Designing a minibinder against Annandia shikimate kinase 1

Target sequence: MNPIILYLIGMKGTGKSTICKKLSNKINYFYLDIDECIIKLYRKNISEIIKNNNWKKFRYYENFVLKIINNIKNIIVSTGGGIILLNKNNYYMNNNGKIIYLYANSKLILKRLKNDKNLKQRPKLTKKPFKEEIIEILKKRKNKYDKISNYKISSNLSIIKILKNICSYILHNLIK

Starting binder sequence: MDEELRRLLAEVRRLLREARGAWRRRRRAPPPRALALGVAEYDLDTVEEMFRRGGADEARARRYLRNARRLLREFLRR

Structure prediction before any mutation:
């Protein structure tokens, strides 16, 4: 059996990082957050890294991290919400592992992000007010998340149920 | 903490410090291959958080530290 690589995709505010950490502990897999790796190199939050609209460069940084970590066996990777916007990243993830889409509607995302201290660190992607921006971004990205994912699971489920379902997916589809 | 693990942790800390010093004079923005340093630092911080919380799994910690050491050695070798 080839090494198992799991990429979690989805909007910010769906709990990807929390789910990845808890899953990695539960099944004793390596855990890594791509955005945090980039932040650690540059010693800057994401807003500072992409200042002056350098978001294209950030997508290539994501690609380099994907390549750097590809040799790690049995790993769970938390990705940024925009990783799917560069097709090179989508192709790479599909060729090297399985993609899990952790989805939520805009109401749940807004509720979680309203309480998130790190909200100020997220760069604006549109000129719209925050609430309208989140709705528009989800509307634009939902189809791409759906199309590239191998497995989808609702962020509205309890953490215990989310972990149980992902573990069942791994057991029945990847390990045997 | 196991003595071998303590030595590995110290080695990773030293290698990371050395690797970051290597580009101080070279340029203002790190090259993309330097993203390996971000990954290695993430691995080290993961291990340090494990020990800060207590009850650290030394086998898991060793796995992270070995990955960090590999990345740092490859970066420094060029």
């Amino acid at each position: 059996m080839n090494p198992i690589i799991l990429y979690l995709i989805g909007m910010k505010g769906t709990g990807k990082s929390t789910i990845c950490k808890k899953l990695s502990n539960k099944i004793n897999y390596f855990y890594l957050d791509i955005d945090e790796c980039i932040i650690k190199l540059y010693r800057k939050n994401i807003s500072e890294i992409i200042k002056n609209n350098n978001w294209k460069k950030f997508r290539y940084y994501e690609n380099f991290v994907l390549k750097i970590i590809n040799n790690i066996k049995n790993i769970i990777v938390s990705t940024g919400g925009g990783i799917i916007l560069l097709n090179k990243n989508n192709y790479y993830m599909n060729n090297n592992g399985k993609i899990i889409y952790l989805y939520a509607n805009s109401k749940l995302i807004l509720k979680r992000l309203k309480n998130d201290k790190n909200l100020k660190q997220r760069p604006k992607l549109t000129k719209k007010p925050f609430k309208e921006e989140i709705i528009e971004i989800l509307k634009k990205r939902k189809n791409k998340y759906d199309k590239i994912s191998n497995y989808k699971i609702s962020s509205n489920l309890s953490i215990i149920k989310i972990l149980k379902n992902i573990c069942s997916y791994i057991l029945h589809n990847l390990i045997k | 903490m196991d003595e071998e693990l303590r030595r590995l942790l110290a080695e990773v800390r030293r290698l990371l410090r050395e690797a970051r010093g290597a580009w101080r004079r070279r340029r203002r923005a790190p090259p993309p291959r330097a993203l390996a340093l971000g990954v290695a630092e993430y691995d080290l911080d993961t291990v340090e958080e494990m020990f800060r919380r207590g009850g650290a799994d030394e086998a898991r910690a060793r796995r992270y530290l070995r990955n960090a050491r590999r990345l740092l050695r490859e970066f420094l070798r060029r």

The site on the target, shikimate kinase 1 from Annandia, included a largely nonpolar helical surface (Cys37, Ile38, Leu41, Tyr61, Phe64, Val65, Ile68), a strand running from Phe30 to Asp33, and polar edges around Asn25 and Lys40. The 78-residue binder met it mainly with its second and third helices. All structures and binding effects here were computed, so read them as predictions, not measurements. Replacements were always made in the binder, starting from the running best.

Mutant 1 had valine in place of Pro32, which rested on the target's Phe64, and alanine in place of Asn67, which touched the target's Phe30 and Ile72. The predicted effect on binding was strongly unfavorable, and the starting design remained the running best. No reliable bound arrangement emerged. Proline may have shaped the beginning of the second helix, but either replacement could have been responsible.

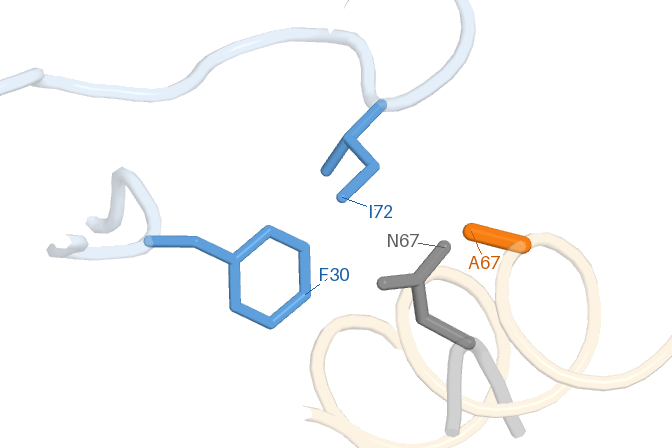
Alanine in place of Asn67, near the target's Phe30 and Ile72, with the old side chain gray, the new one orange and target residues blue. The close-ups each come from a single predicted structure, whose polar contacts are dashed; some don't hold up in repeat predictions, and the text doesn't count them.

Mutant 2 had valine in place of Arg63 and alanine in place of Leu71. The arginine lay against the target's Phe30 and hydrogen-bonded to its Lys73 backbone, while the leucine touched its Ile68. Judged against the running best, the modeled hold was far looser. The complex could not be placed with confidence. Both new side chains were shorter, and valine could not supply arginine's hydrogen bond.

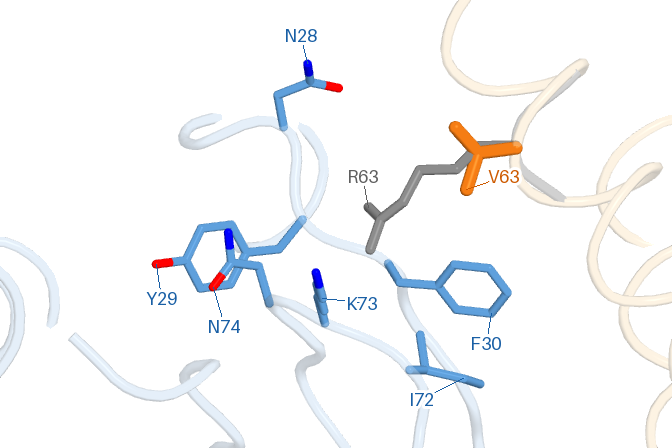
Valine in place of Arg63, laid onto the earlier pose near the target's Phe30 and Lys73.

Mutant 3 had alanine in place of Glu41 and leucine in place of Tyr42. The glutamate touched the target's Lys40 and formed a salt bridge with its Arg43; the tyrosine spread over its Tyr31, Leu32, Asp33, Glu36, Cys37 and Lys40. The predicted interaction suffered. Ala41 kept only Lys40, and Leu42 only Glu36 and Cys37. Leucine probably covered too little of this broad surface, although its effect was not isolated.

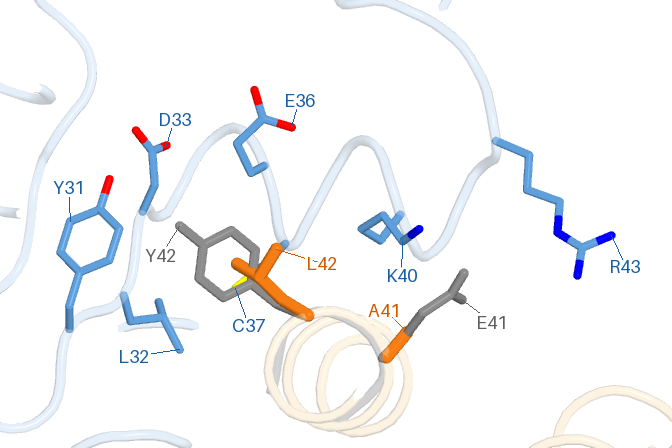
Leucine and alanine in place of Tyr42 and Glu41, with the target's Tyr31 to Asp33, Cys37, Lys40 and Arg43.

Mutant 4 had isoleucine in place of Arg60 and serine in place of Arg63. Arg60 hydrogen-bonded to the target's Asn25, Asn28 and Tyr29 backbone, while Arg63 reached its Phe30 and Lys73. For predicted binding, the pair was very unfavorable. The model settled on no convincing complex, perhaps because neither new residue could match arginine's reach and multiple hydrogen-bond donors.

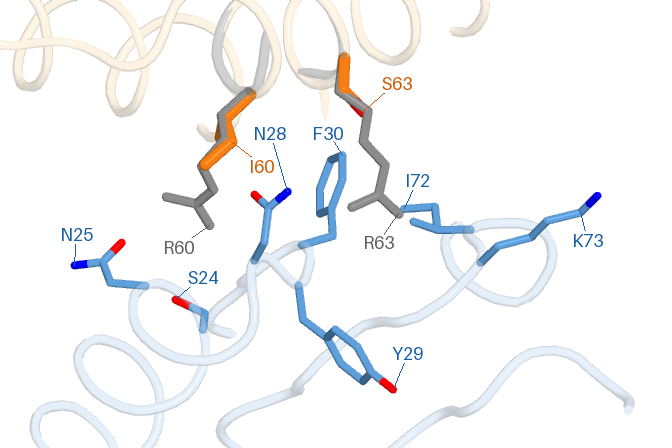
Isoleucine and serine in place of Arg60 and Arg63, laid onto the earlier pose near the target's Asn25, Asn28 and Phe30.

Mutant 5 had isoleucine in place of Leu35 and histidine in place of Tyr64. The leucine nestled among the target's Ile38, Leu41, Tyr61, Phe64 and Val65; the tyrosine met its Phe30 and hydrogen-bonded to its Tyr31 backbone. The computed hold was much looser than the running best's, and the binder's position was left uncertain. Isoleucine branches at the beta carbon, next to the backbone, which may have fitted poorly, while histidine offered a smaller, more polar ring.

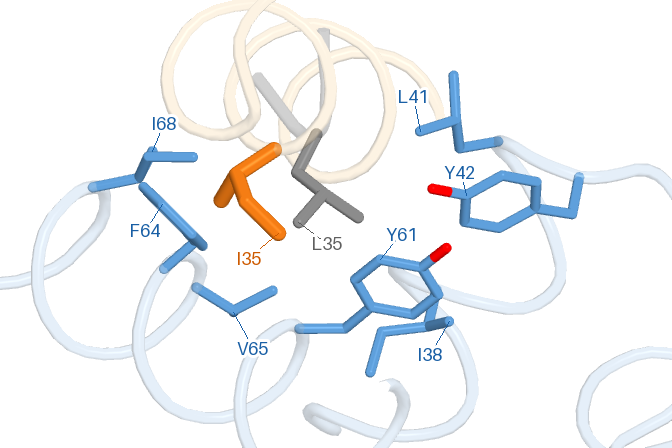
Isoleucine in place of Leu35, laid onto the earlier pose among the target's Ile38, Leu41, Tyr61, Phe64 and Val65.

Mutant 6 had leucine in place of Tyr64, the ring beside the target's Phe30 and Tyr31, and aspartate in place of Arg70, which only grazed the target's Ile68. The modeled interaction suffered badly, with no trustworthy complex to inspect. Losing the aromatic ring was a plausible cause, though the charge reversal could also have contributed.

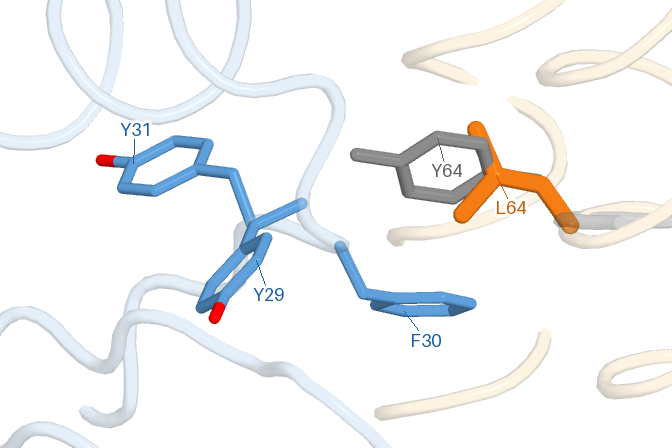
Leucine in place of Tyr64, laid onto the earlier pose beside the target's Phe30 and Tyr31.

Mutant 7 had alanine in place of Arg20, which hydrogen-bonded to the target's Lys40 backbone, and glycine in place of Glu41, the partner of the target's Lys40 and Arg43. The predicted effect was sharply unfavorable. No dependable binding geometry was found. Glycine left no side chain to cover Lys40 and may also have destabilized the second helix.

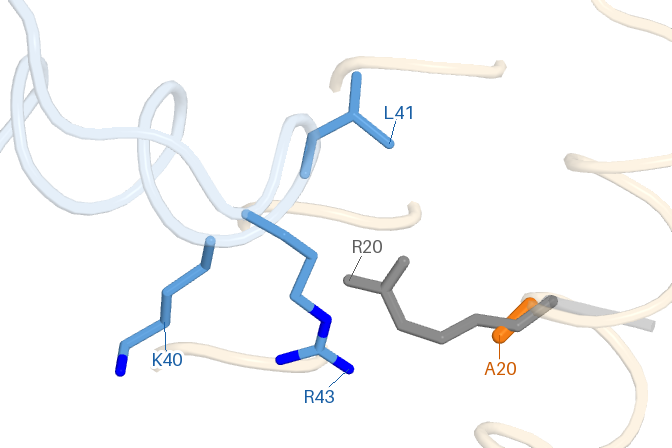
Alanine in place of Arg20, laid onto the earlier pose near the target's Lys40 and Arg43.

Mutant 8 had alanine in place of Gly38, which lightly brushed the target's Cys37, Lys40 and Leu41, and lysine in place of Glu41, the salt-bridge partner of the target's Arg43. Against the running best, the expected hold was far looser. The placement was again unreliable. Lysine may have been repelled by the target's Lys40 and Arg43, or alanine's methyl group may have crowded the interface.

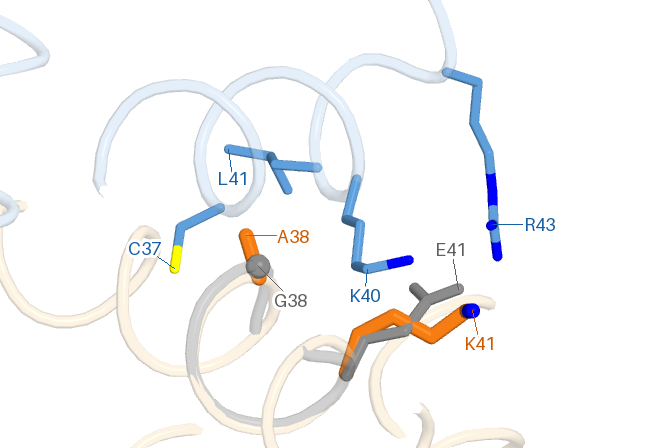
Alanine and lysine in place of Gly38 and Glu41, laid onto the earlier pose near the target's Cys37, Lys40, Leu41 and Arg43.

Mutant 9 had leucine in place of Pro32, which contacted the target's Phe64, and phenylalanine in place of Tyr42, which spanned the target's strand and neighboring helix. The predicted interaction suffered greatly, and no clear bound structure resulted. Phenylalanine removed only a hydroxyl, so suspicion fell more on the proline, also lost in mutant 1.

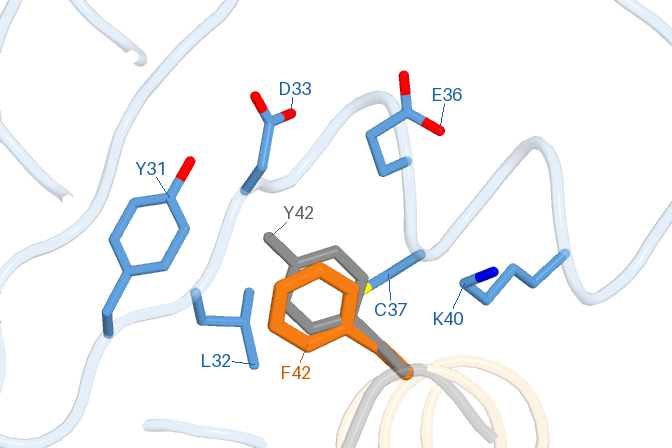
Phenylalanine in place of Tyr42, laid onto the earlier pose near the target's Tyr31 to Asp33, Cys37 and Lys40.

Mutant 10 had glutamate in place of Pro31, a loop residue without steady target contact, and isoleucine in place of Glu41, beside the target's Lys40 and Arg43. The computed effect was favorable, and this mutant became the running best. Glu31 touched the target's Tyr61, while Ile41 kept Lys40 but gave up the salt bridge. The binder's Tyr42 gained a hydrogen bond to the target's Asp33 backbone. Isoleucine may have suited the nonpolar stem of Lys40, but neither replacement could be credited alone.

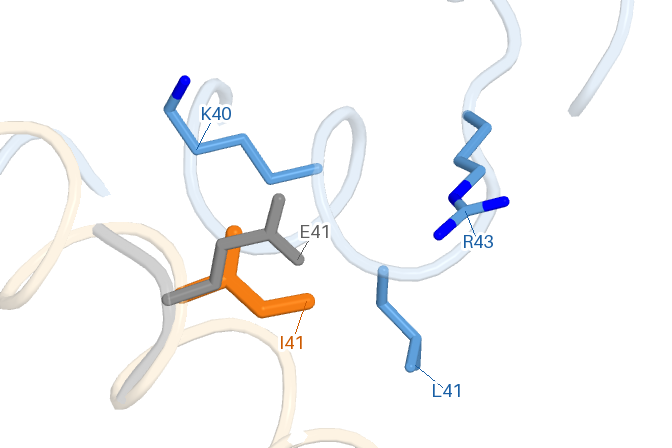
Isoleucine in place of Glu41, with the target's Lys40, Leu41 and Arg43.

Mutant 11 had phenylalanine in place of both Leu35, in the target's nonpolar helical patch, and Asp43, which lay against the target's Phe30. The predicted hold was firmer than the running best's, so both replacements were carried forward with Glu31 and Ile41. Phe35 kept leucine's partners and added the target's Tyr42, while Phe43 reached the target's Leu32 and Ile72. Glu31 lost its contact. Fuller coverage of nonpolar surface, with a charge removed from it, probably explained the joint gain.

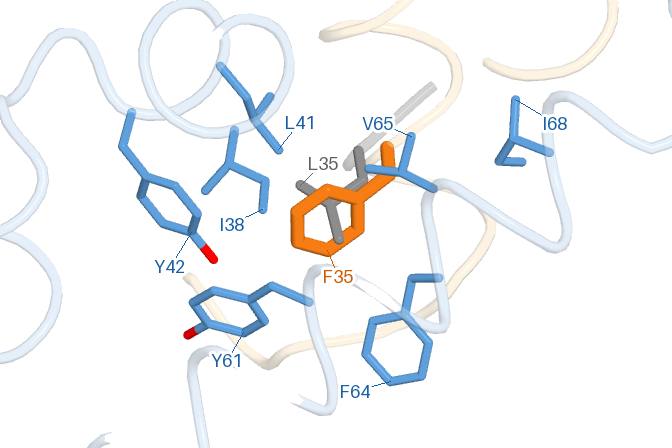
Phenylalanine in place of Leu35, among the target's Ile38, Leu41, Tyr42, Tyr61, Phe64 and Val65.

Mutant 12 had valine in place of Phe35, the ring in the helical patch, and threonine in place of Arg63, which now hydrogen-bonded to the target's Asn28 and lay on its Phe30. The modeled interaction suffered severely. Val35 picked up the target's Ile68 but lost its Ile38, Leu41 and Tyr42; Thr63 kept only Phe30. Both side chains were probably too short to bridge their sites.

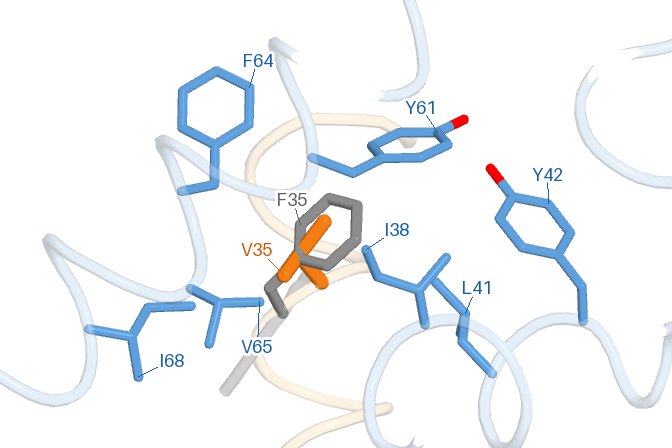
Valine in place of Phe35, with the target's Ile38, Leu41, Tyr42, Tyr61, Phe64 and Ile68.

Mutant 13 had leucine in place of Ala22, which had no steady target contact, and proline in place of Arg33, which skimmed the target's Ile68. There was essentially no predicted effect, and the running best stood. Both positions stayed peripheral. Proline was probably tolerated because it fell in the helix's first turn, where its missing backbone hydrogen matters little.

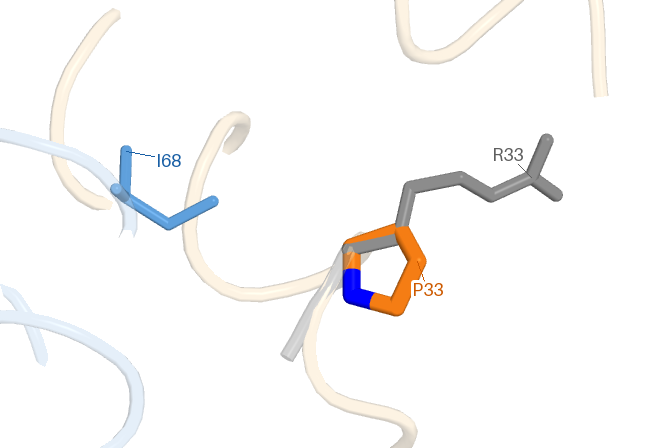
Proline in place of Arg33, near the target's Ile68.

Mutant 14 again had proline in place of Arg33, at the fringe of the target's Ile68, now with isoleucine in place of Leu37, which touched the target's Leu41. The computed hold was neither clearly firmer nor looser, so the running best was kept. Ile37 preserved the Leu41 contact, suggesting that either nonpolar shape served there.

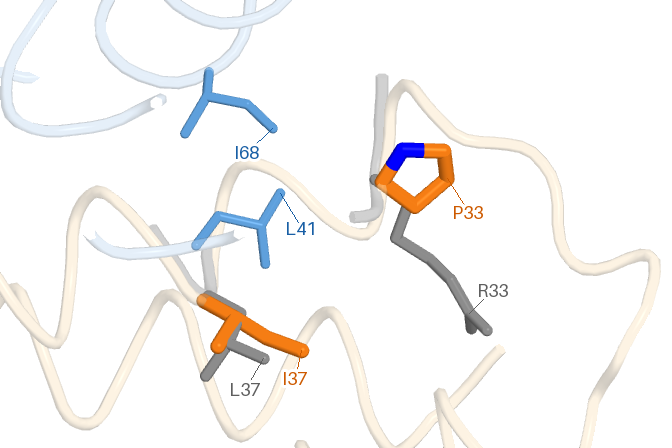
Isoleucine and proline in place of Leu37 and Arg33, near the target's Leu41 and Ile68.

Mutant 15 had arginine in place of Glu49, which lacked a steady contact, and phenylalanine in place of Tyr64, which met the target's Phe30 and Tyr31 backbone. The predicted interaction was largely unaffected, and neither replacement was retained. Phe64 lost the hydrogen bond but lay against both target residues, while Arg49 approached the target's like-charged Lys21 and Lys40. Alongside mutants 5 and 6, this suggested that the six-membered ring mattered more than its hydroxyl.

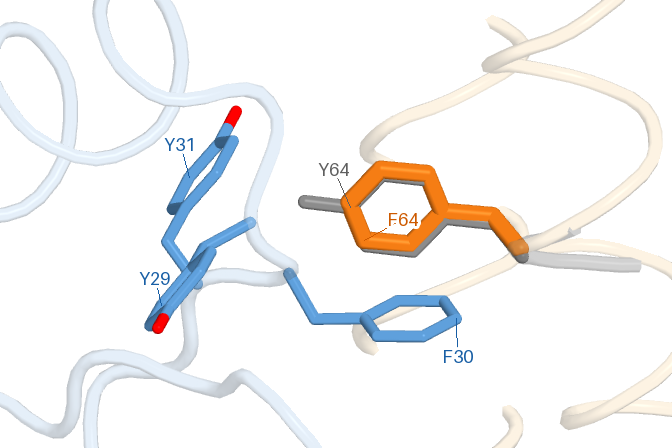
Phenylalanine in place of Tyr64, with the target's Tyr29, Phe30 and Tyr31.

Mutant 16 had alanine in place of both Asn67, now only in faint contact with the target's Phe30 and Ile72, and Arg77, which had no steady partner. The modeled effect was negligible, leaving the running best unchanged. Ala67 rested on Phe30. Its tolerance here pointed toward the loss of Pro32 as the trouble in mutant 1, although the surrounding sequence differed.

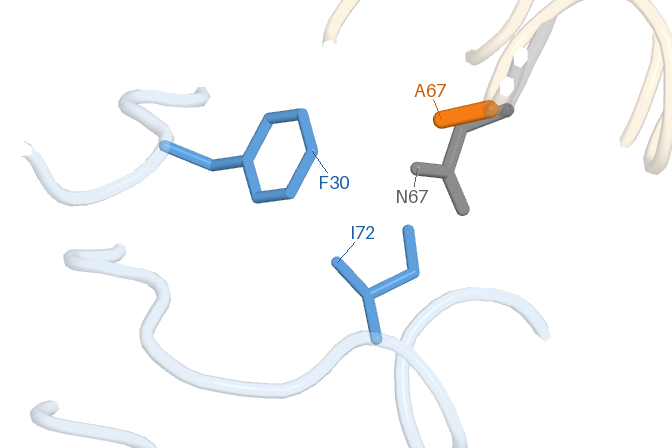
Alanine in place of Asn67, beside the target's Phe30 and Ile72.

Mutant 17 had leucine in place of Phe35, in the helical patch, and phenylalanine in place of Tyr42, whose broad contact included a hydrogen bond to the target's Asp33 backbone. The predicted hold was about as firm as that of the running best, which stayed. Leu35 lost only the target's Tyr42, and Phe42 only the hydrogen bond. This hinted that Phe43 had supplied much of mutant 11's gain, and that losing Pro32 had hurt mutant 9.

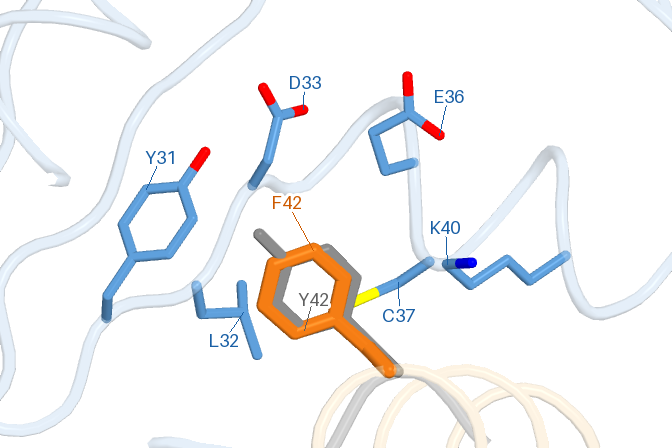
Phenylalanine in place of Tyr42, with the target's Tyr31 to Asp33, Glu36, Cys37 and Lys40.

Mutant 18 had isoleucine in place of Phe35, in the helical patch, and leucine in place of Phe43, which covered the target's Leu32 and Ile72. The computed interaction suffered, and the mutant was set aside. Like valine, Ile35 gained the target's Ile68 but lost its Ile38, Leu41 and Tyr42. Leu43 touched the target's Phe30 instead of its former partners. Since leucine had served at position 35, side-chain shape probably mattered there, though the lost ring at 43 may have shared the blame.

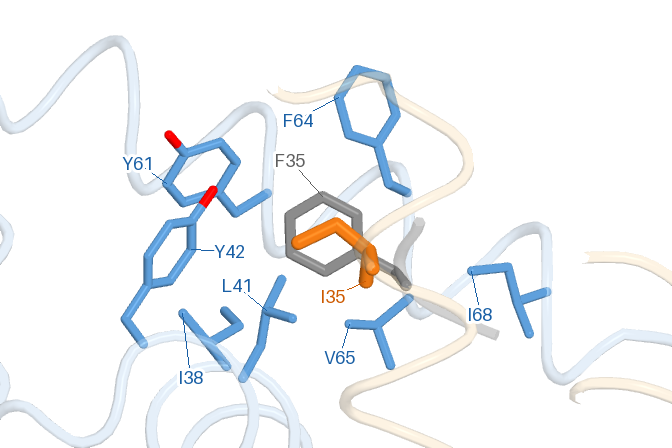
Isoleucine in place of Phe35, with the target's Ile38, Leu41, Tyr42, Tyr61, Phe64 and Ile68.

The best design overall was mutant 11, carrying Glu31, Phe35, Ile41 and Phe43. It was predicted to bind far better than the starting design, with a confidently modeled interface.

Final binder sequence: MDEELRRLLAEVRRLLREARGAWRRRRRAPEPRAFALGVAIYFLDTVEEMFRRGGADEARARRYLRNARRLLREFLRR

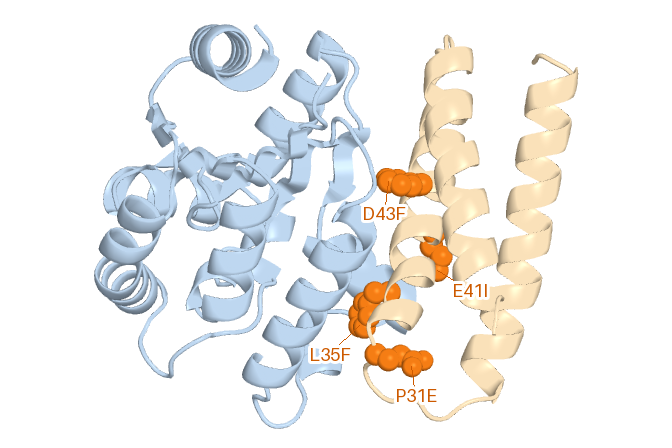
The whole final complex, with the target pale blue, the binder pale orange and side chains that differ from the start as orange spheres.

Because replacements came in pairs, preferences at single positions remained inferences. The predictions favored a nonpolar core on the binder's second helix: phenylalanine or leucine at 35 for the target's helical patch, tyrosine or phenylalanine at 42 across its strand and Cys37, and phenylalanine at 43 against its Leu32 and Ile72. The binder's Val39, never varied, also sat in this core. Isoleucine at 41, introduced with Glu31, suited the target's Lys40 without needing a salt bridge. On the third helix, the predictions favored tyrosine or phenylalanine at 64 against the target's Phe30, and long hydrogen-bonding arginines at 60 and 63 for the edge around its Asn28. Binder positions 22, 33, 37, 49, 67 and 77 tolerated the changes tried on the improved design.

The predictions argued against replacing the binder's Pro32, shortening its arginines at 60 and 63, putting beta-branched residues at 35 or glycine or lysine at 41, and giving up the six-membered rings at 42, 43 and 64.